A binder for this site on a putative quinol monooxygenase from Paracoccus faces a mixed chemical problem. Helices and strands place oily side chains beside charged and polar ones, and any polar group that loses its water on burial needs a new partner. The structures and outcomes described here all come from computation, not from experiment.

The target sequence is: MYKFIITIDCQPGTRSQILARAPAAQAATRAEPGCLAYDFYTCTDDPERLVFVETWKDRAAHDFHMEQPYTKAFIAFHEQFHRHFTFETINVAG

The starting binder, a nanobody (VHH), is: QVQLVESGGGLVQPGRSLRLSCAASGYDIKNFIAAWYRQAPGKQRELVASISGRGNTDYADSVKGRFTISRDNGKNTVYLQMNSLKPEDTAVYYCNVVLGRYWGQGTQVTVSS

Co-folded model of the target and the binder:
Amino acid sequence: MYKFIITIDCQPGTRSQILARAPAAQAATRAEPGCLAYDFYTCTDDPERLVFVETWKDRAAHDFHMEQPYTKAFIAFHEQFHRHFTFETINVAG
Amino acid sequence: QVQLVESGGGLVQPGRSLRLSCAASGYDIKNFIAAWYRQAPGKQRELVASISGRGNTDYADSVKGRFTISRDNGKNTVYLQMNSLKPEDTAVYYCNVVLGRYWGQGTQVTVSS
């Protein structure tokens, strides 16, 4: 099982554009085999911070997600607004 | 299966240069952020440099002016040119693409007299 935490500091005024696309990305991703969770969070006191928390059954489930056209489009869209990001992986087995 | 293969690490004297390469297969990386991270023994992994799909770059303060990240999308490859190497640059260097989704196995860089 893999849990990914991606913390993004957005360019000023751009977080709302990413959030506008979040419901569609969540609906499509949550329907995938092996998606255990796919959630987006905001910081209560930082209007530029966005956190993705993703949980995958295994590596193959994550690979399937990464191959989807809607995943590629969503990532390419929101990358243009990043000032900085961090990525954390919590891995229980393989 | 996505694979990232780093190369170009080694042992060099201070002040010398190295060029790291990260060749991706199984995934087209041209529209995504690629990054180099490094981890020295007993330290946390740190971001060294990143490059967006559009070519925008960012660098850690400790390497600005000395390191240059670049990409060749025709070869599905990301590079790190490391000039004026210092002992403090000694670490395992990891390639990372698509917001940390894919990692290479790392290549050792050792800067020592």

Residues are numbered sequentially along each chain, not by an antibody scheme, and CDR1, CDR2 and CDR3 are the binder's variable loops. Each trial makes a mutation in the template, meaning the best design so far. The starting nanobody cannot be placed reliably on the target, so its contacts are unknown.

In trial 1, what happens when Tyr102Asn replaces an aromatic side chain in the binder's CDR3 with a small amide?

Result: The predicted effect is negative, and the starting design remains the template. Neither version has a reliable placement, so contacts cannot explain the difference.

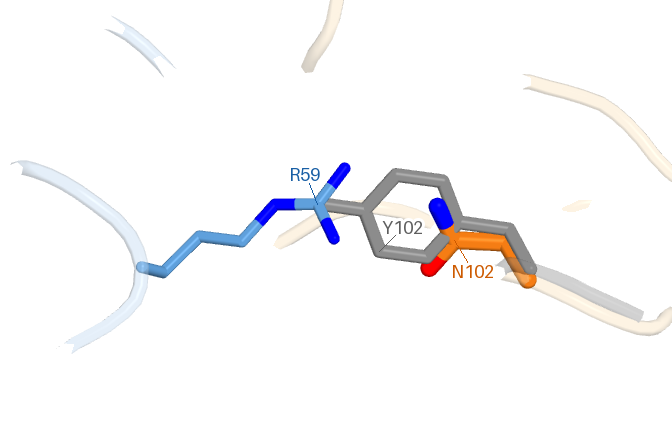
Tyr102Asn is shown with target Arg59, the old binder laid onto the new pose, with the old side chain gray, the new one orange and the target residue blue. Dashes in these pictures mark polar contacts in a single prediction; the text follows the consensus of the predictions, so the two can differ.

Trial 2 enlarges a nonpolar CDR3 residue with Leu99Trp. How does the broad indole ring fare?

Result: The variant is a poorer predicted binder. Its position on the target stays uncertain, so excess bulk is only a possible cause.

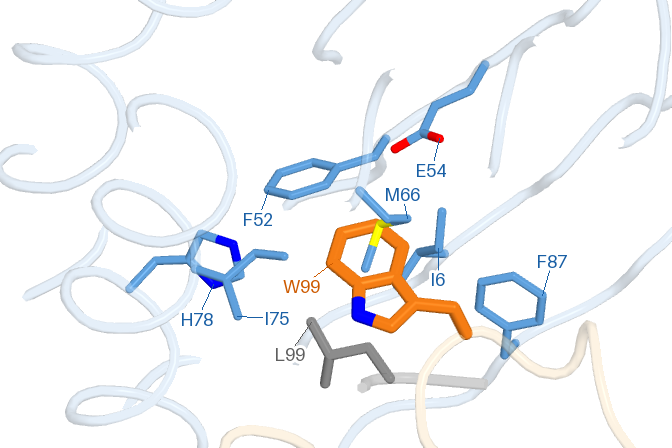
Leu99Trp is shown with target residues including Ile6, Phe52, Ile75 and Phe87.

What does reversing a CDR3 charge, with Arg101Glu, do in trial 3?

Result: This design is predicted to bind worse. The positive charge may be useful, but there is no dependable model of the complex to identify a partner for it.

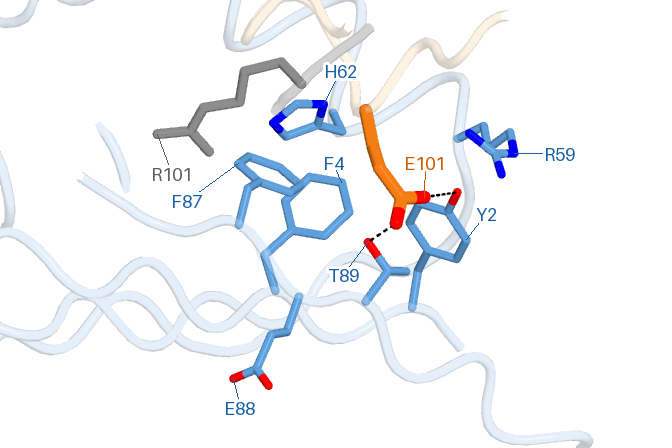
Arg101Glu appears with target residues including Phe4, Arg59, His62 and Glu88.

Trial 4 moves to CDR1, where Phe32Gln exchanges a nonpolar ring for a flexible amide. What follows?

Result: The predicted effect is negative. The binder still has no settled orientation, though losing a flat packing surface is a plausible cost.

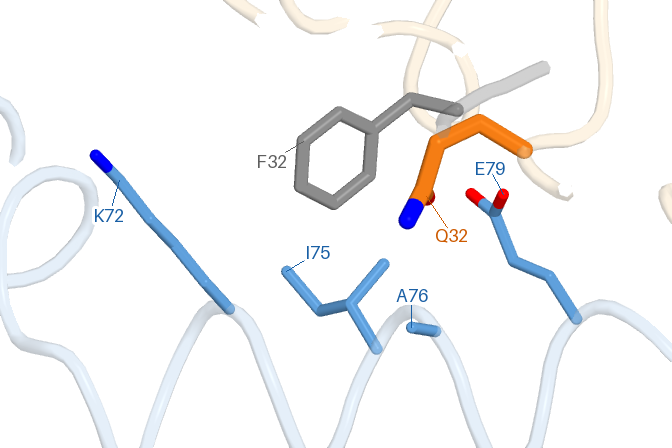
Phe32Gln is drawn with target Lys72, Ile75, Ala76 and Glu79.

In trial 5, Tyr102Ser keeps a hydroxyl in CDR3 but removes the ring that carries it. How does this compare with the template?

Result: Serine makes a poorer predicted binder, again without trustworthy contacts. A hydroxyl on a short side chain apparently cannot stand in for tyrosine.

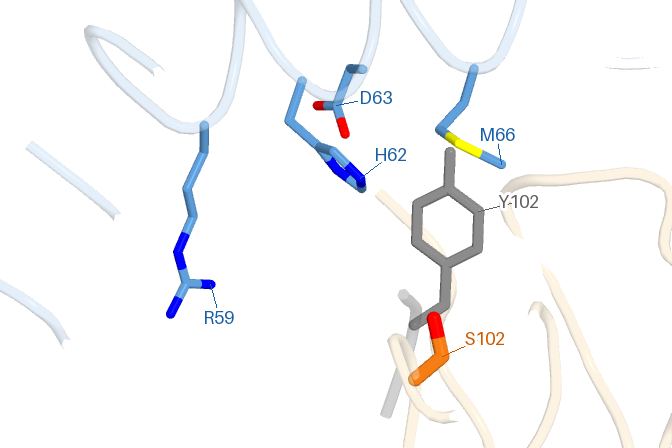
Tyr102Ser is shown with target Arg59, His62, Asp63 and Met66.

What is the effect in trial 6 of Tyr102Arg, which puts a long, positively charged side chain at the same position?

Result: The variant is predicted to bind worse. Its placement is too uncertain to tell whether charge or shape is responsible.

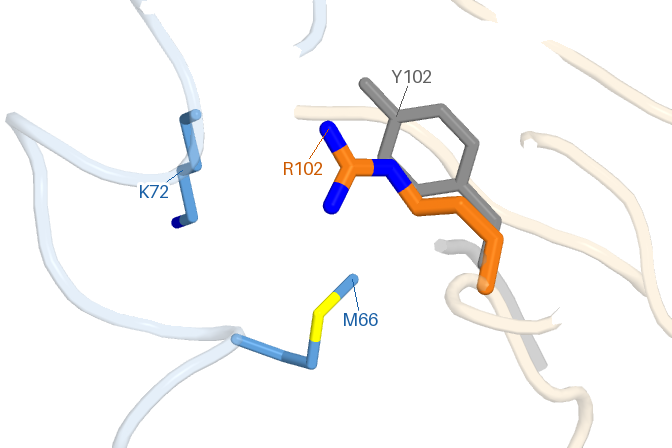
Tyr102Arg appears with target Met66 and Lys72, the old binder laid onto the new pose.

Trial 7 gives a CDR3 glycine a branched side chain through Gly100Thr. How does the design respond?

Result: The predicted effect is negative, and the interface remains undefined. Glycine takes little room and allows unusual backbone angles, either of which might matter here.

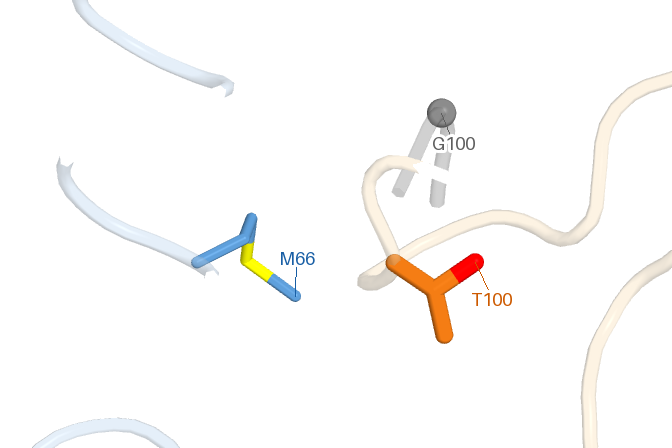
Gly100Thr appears with target Met66, the old binder laid onto the new pose.

In trial 8, what comes of removing a CDR3 side chain altogether with Tyr102Gly?

Result: This is a poorer predicted binder. No reliable contacts account for it, although glycine offers less surface and may loosen the loop.

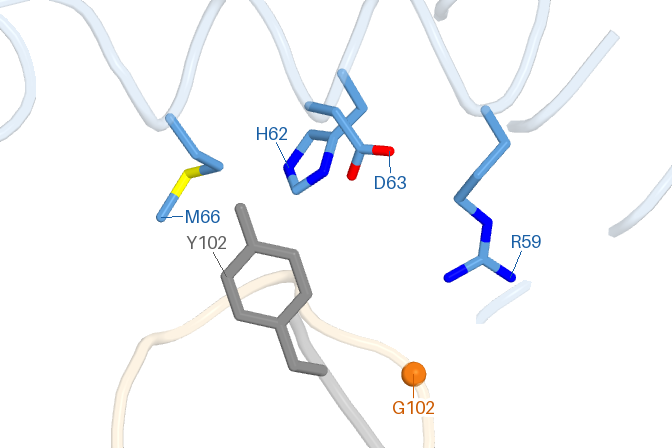
Tyr102Gly is drawn with target Arg59, His62, Asp63 and Met66.

Trial 9 tests a smaller, nitrogen-containing aromatic ring with Tyr102His. How does it compare with tyrosine?

Result: The histidine variant is predicted to bind worse and has no clear placement. Aromatic character alone seems insufficient at this position.

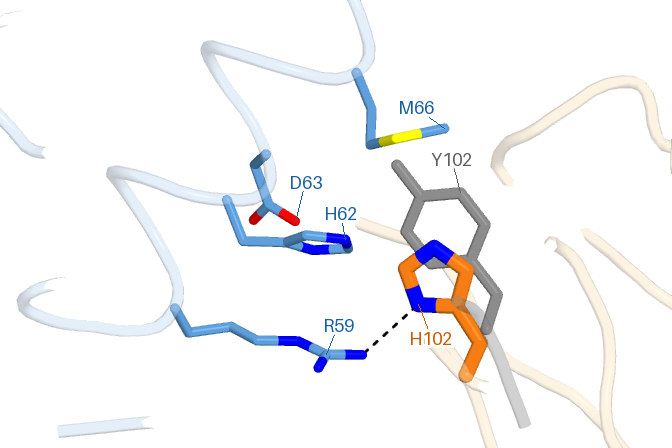
Tyr102His is shown with target Arg59, His62, Asp63 and Met66.

What happens in trial 10, when Arg101Pro removes a charge and constrains the CDR3 backbone?

Result: The predicted effect is negative, leaving the starting design as the template. Without a dependable structure, the roles of charge and backbone shape cannot be separated.

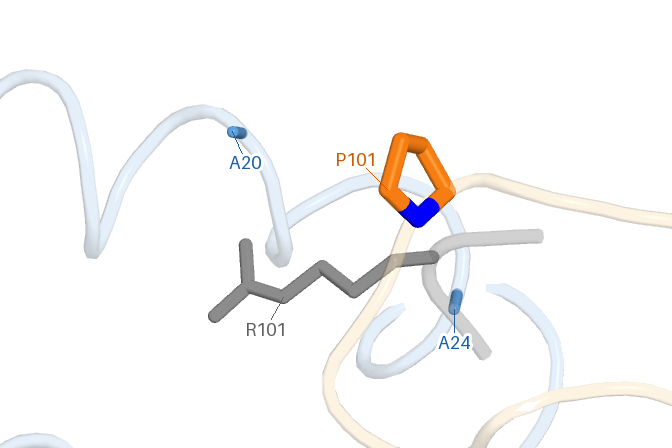
Arg101Pro appears with target Ala20 and Ala24, the old binder laid onto the new pose.

In trial 11, Tyr102Phe keeps the CDR3 ring and removes its hydroxyl. What follows?

Result: The variant is a better predicted binder and becomes the template. It now has a well-defined modelled position, with binder Phe102 resting against target Met66. A nonpolar ring suits methionine's greasy, sulfur-containing side chain, which may explain why phenylalanine outranks tyrosine, the polar replacements and glycine.

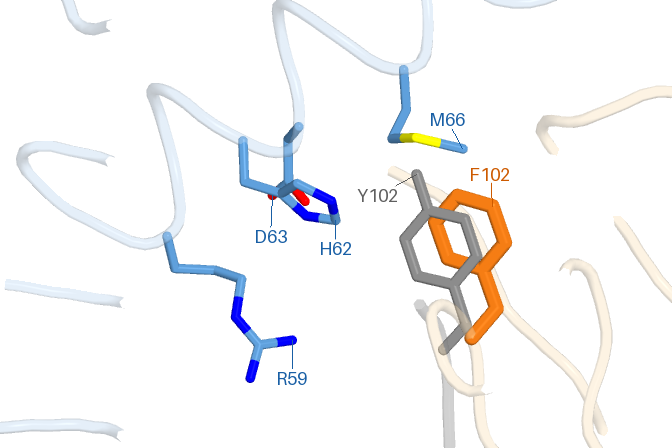
Tyr102Phe is drawn with target Arg59, His62, Asp63 and Met66.

Binder Phe32 in this template lies against Lys72, Ile75, Ala76 and Glu79 on a target helix. What does adding a hydroxyl, Phe32Tyr, do in trial 12?

Result: The design is predicted to bind worse, and the template keeps Phe32. The variant can no longer be placed reliably, perhaps because this template holds the ring where a hydroxyl fits poorly.

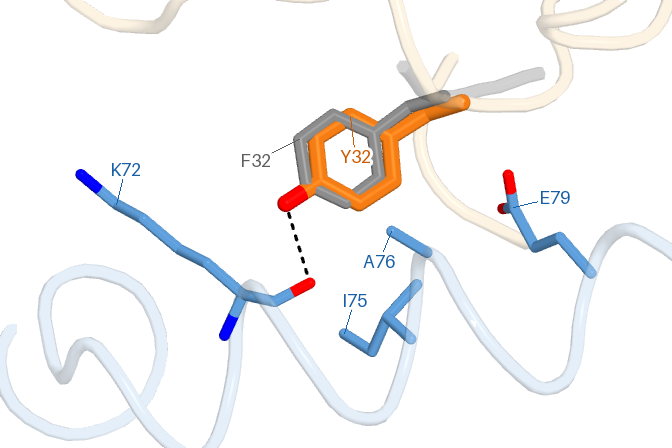
Phe32Tyr is shown with target Lys72, Ile75, Ala76 and Glu79.

Binder Leu99 in CDR3 touches target Glu79, His82 and Phe85. How does Leu99Ile, which moves the side chain's branch nearer the backbone, fare in trial 13?

Result: The predicted effect is strongly positive, and Ile99 joins Phe102 in the template. Isoleucine keeps leucine's partners, adds target Phe87 and forms a backbone hydrogen bond to Glu79.

Elsewhere, binder Ile33, Ser50 and Arg54 gain packing against target His82, Phe85 and Gln80, respectively. Binder Tyr27 leaves target Met66 and Glu67, and binder Phe32 leaves Glu79. Since leucine and isoleucine are the same size, the likely cause is shape, with the new branching letting the whole binder settle differently.

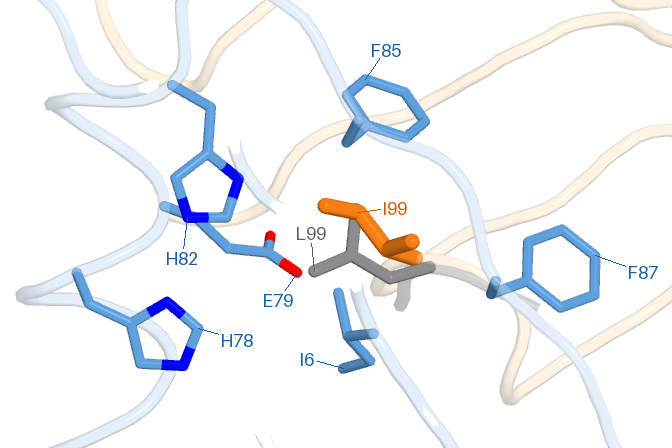
Leu99Ile appears with target Ile6, His78, Glu79, His82, Phe85 and Phe87.

Binder Gly100 only grazes target Phe4 and Phe87. What happens in trial 14 when Gly100Tyr introduces a ring near these aromatic residues?

Result: The variant is a far poorer predicted binder and loses its defined placement. With threonine also unfavorable earlier, the loop probably depends on glycine's small size or backbone freedom.

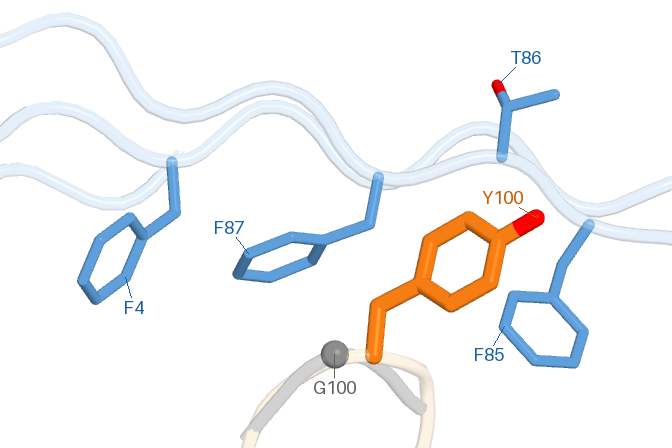
Gly100Tyr is drawn with target Phe4, Phe85, Thr86 and Phe87.

Binder Arg101 now forms a salt bridge with target Glu54, hydrogen-bonds to His62 and lies against Phe4 and Met66. What does Arg101Glu do on this template in trial 15?

Result: The predicted effect is strongly negative, and no reliable arrangement of the complex remains. Glutamate would bring a negative charge toward target Glu54, probably turning attraction into repulsion.

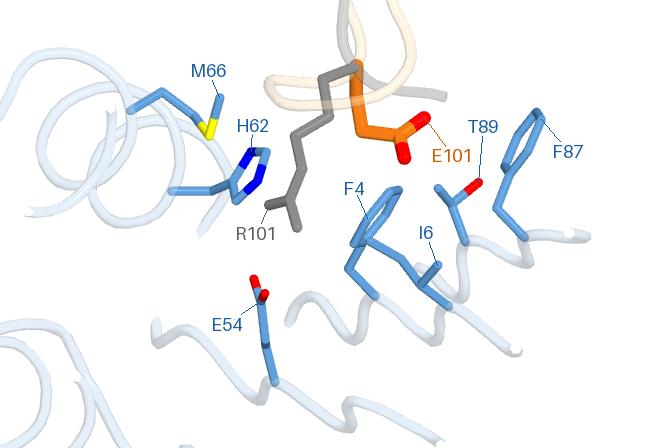
Arg101Glu is shown with target residues including Phe4, Glu54, His62 and Met66, the variant laid onto the template's pose.

Trial 16 replaces the same arginine, the partner of target Glu54 and His62, with another positive residue. How does Arg101Lys fare?

Result: The design is predicted to bind worse, so Arg101 stays. Lysine still touches target Met66 but forms its salt bridge with Asp63, giving up Glu54, His62 and Phe4.

Binder Asn31 gains target Ala76, binder Gly53 makes a backbone-to-backbone hydrogen bond with target Glu79, binder Ile99 trades target His82 for Ile6, and binder Phe32 loses target Lys72. Charge alone seems insufficient, perhaps because arginine's flat guanidinium group can combine packing and hydrogen bonding in ways that lysine's amine cannot.

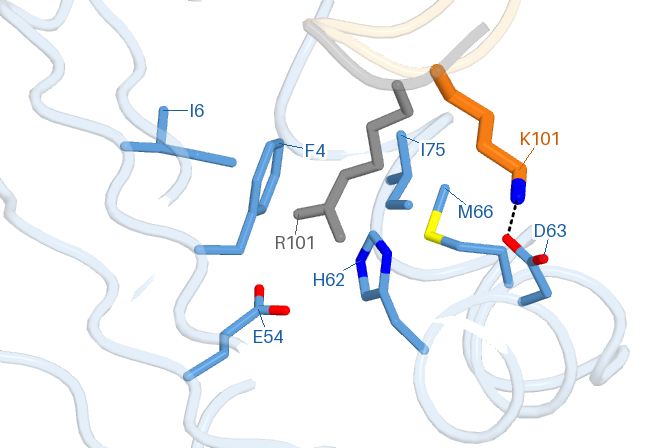
Arg101Lys appears with target residues including Glu54, His62, Asp63 and Met66.

Binder Ile99 sits against target Glu79, His82, Phe85 and Phe87, with its backbone hydrogen-bonded to Glu79. What comes of placing a positive charge there, with Ile99Arg, in trial 17?

Result: This is a much poorer predicted binder, with no trustworthy placement. Despite the nearby glutamate, the surroundings are largely nonpolar, and burying a long, charged side chain there is probably costly.

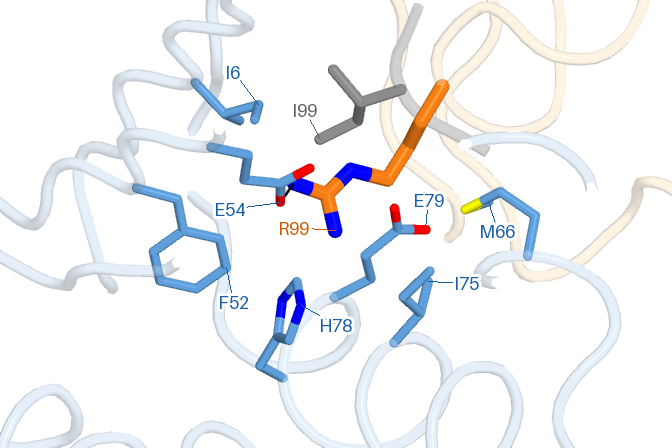
Ile99Arg is drawn with target residues including Ile6, Glu54, Ile75 and Glu79.

Binder Phe32 currently touches target Lys72, Ile75 and Ala76. What does Phe32Tyr do on this template in trial 18?

Result: The variant is predicted to bind better, and Tyr32 is carried forward. Its ring stays against Ile75 and Ala76, while its hydroxyl hydrogen-bonds to the backbone of Lys72. Binder Asn31 also gains target Ala76, and binder Ile99 exchanges target His82 for Ile6.

The same mutation has a negative predicted effect in trial 12, and the two templates differ only by Leu99Ile. That change probably shifts CDR1 so that the hydroxyl can find a partner, illustrating how a mutation's value can depend on a residue in another loop.

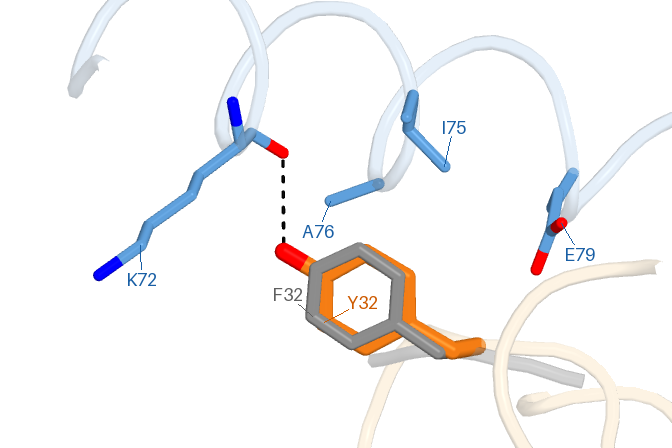
Phe32Tyr appears with target Lys72, Ile75, Ala76 and Glu79.

Binder Ile99 now contacts target Ile6, Glu79, Phe85 and Phe87 and retains its backbone hydrogen bond. How does the larger, aromatic side chain of Ile99Phe fare in trial 19?

Result: The predicted effect is strongly negative, and the template keeps Ile99. Phenylalanine still touches target Ile6, Glu79 and Phe85 and reaches Ile8, His78 and His82, but it loses Phe87 and the hydrogen bond to Glu79.

In CDR1, Tyr32 loses its hydrogen bond to target Lys72, Asn31 leaves target Ala76, and Tyr27 moves from target Lys72 to Met66 and Glu67, hydrogen-bonding to the Met66 backbone. The ring appears to gain local packing by displacing the binder from more useful interactions.

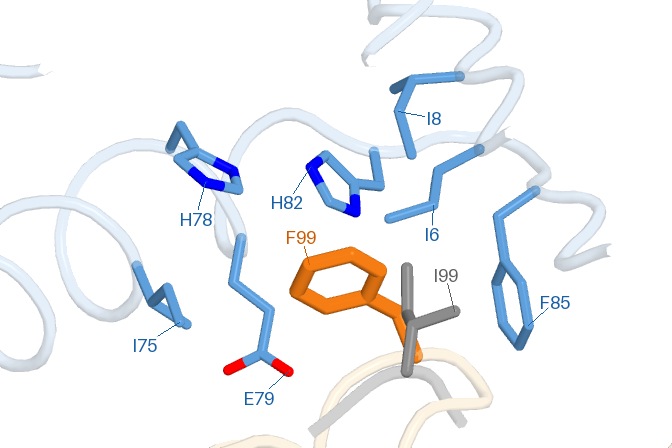
Ile99Phe is shown with target residues including Ile6, Ile8, His78, Glu79 and Phe85.

The best design overall comes from trial 18 and combines Phe32Tyr, Leu99Ile and Tyr102Phe. It is predicted to bind far better than the starting nanobody, and its interface is modelled with confidence.

Its sequence is: QVQLVESGGGLVQPGRSLRLSCAASGYDIKNYIAAWYRQAPGKQRELVASISGRGNTDYADSVKGRFTISRDNGKNTVYLQMNSLKPEDTAVYYCNVVIGRFWGQGTQVTVSS

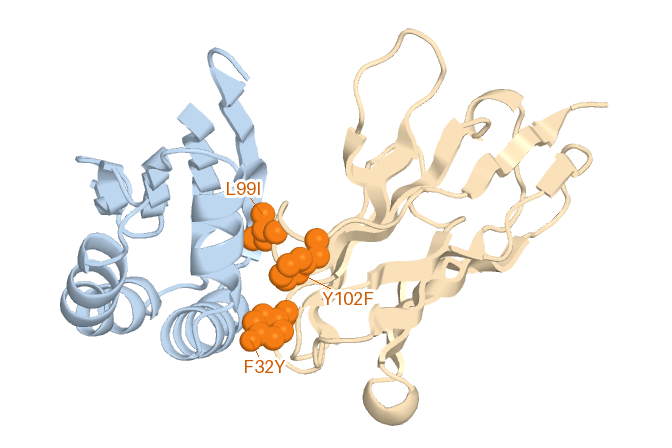
The whole final complex is shown with the target pale blue, the binder pale orange and the side chains that differ from the start as orange spheres.

Against this target, the predictions favor an interface centered on CDR3. Binder position 99 does best with isoleucine, compact and branched near the backbone, fitting against target Ile6, Phe85 and Phe87 while its backbone bonds to Glu79. Position 100 favors glycine, position 101 an arginine that engages target Glu54 and His62, and position 102 a nonpolar ring against target Met66.

In CDR1, position 32 favors an aromatic ring along the target helix, with tyrosine preferred once Ile99 is present. Unmutated binder residues complete the modelled surface, although their preferences are untested. Among them, Ile33 meets target Glu79, His82 and Phe85, Arg54 hydrogen-bonds to target Gln80, and framework Tyr37 and Trp103 cover target Phe87.

The predictions argue against large rings or arginine at binder position 99, added bulk at 100, glutamate, proline or even lysine at 101, polar or very small residues at 102, and glutamine at 32. They favor nonpolar side chains that match the target's shape while leaving the neighboring hydrogen bonds and salt bridge in place.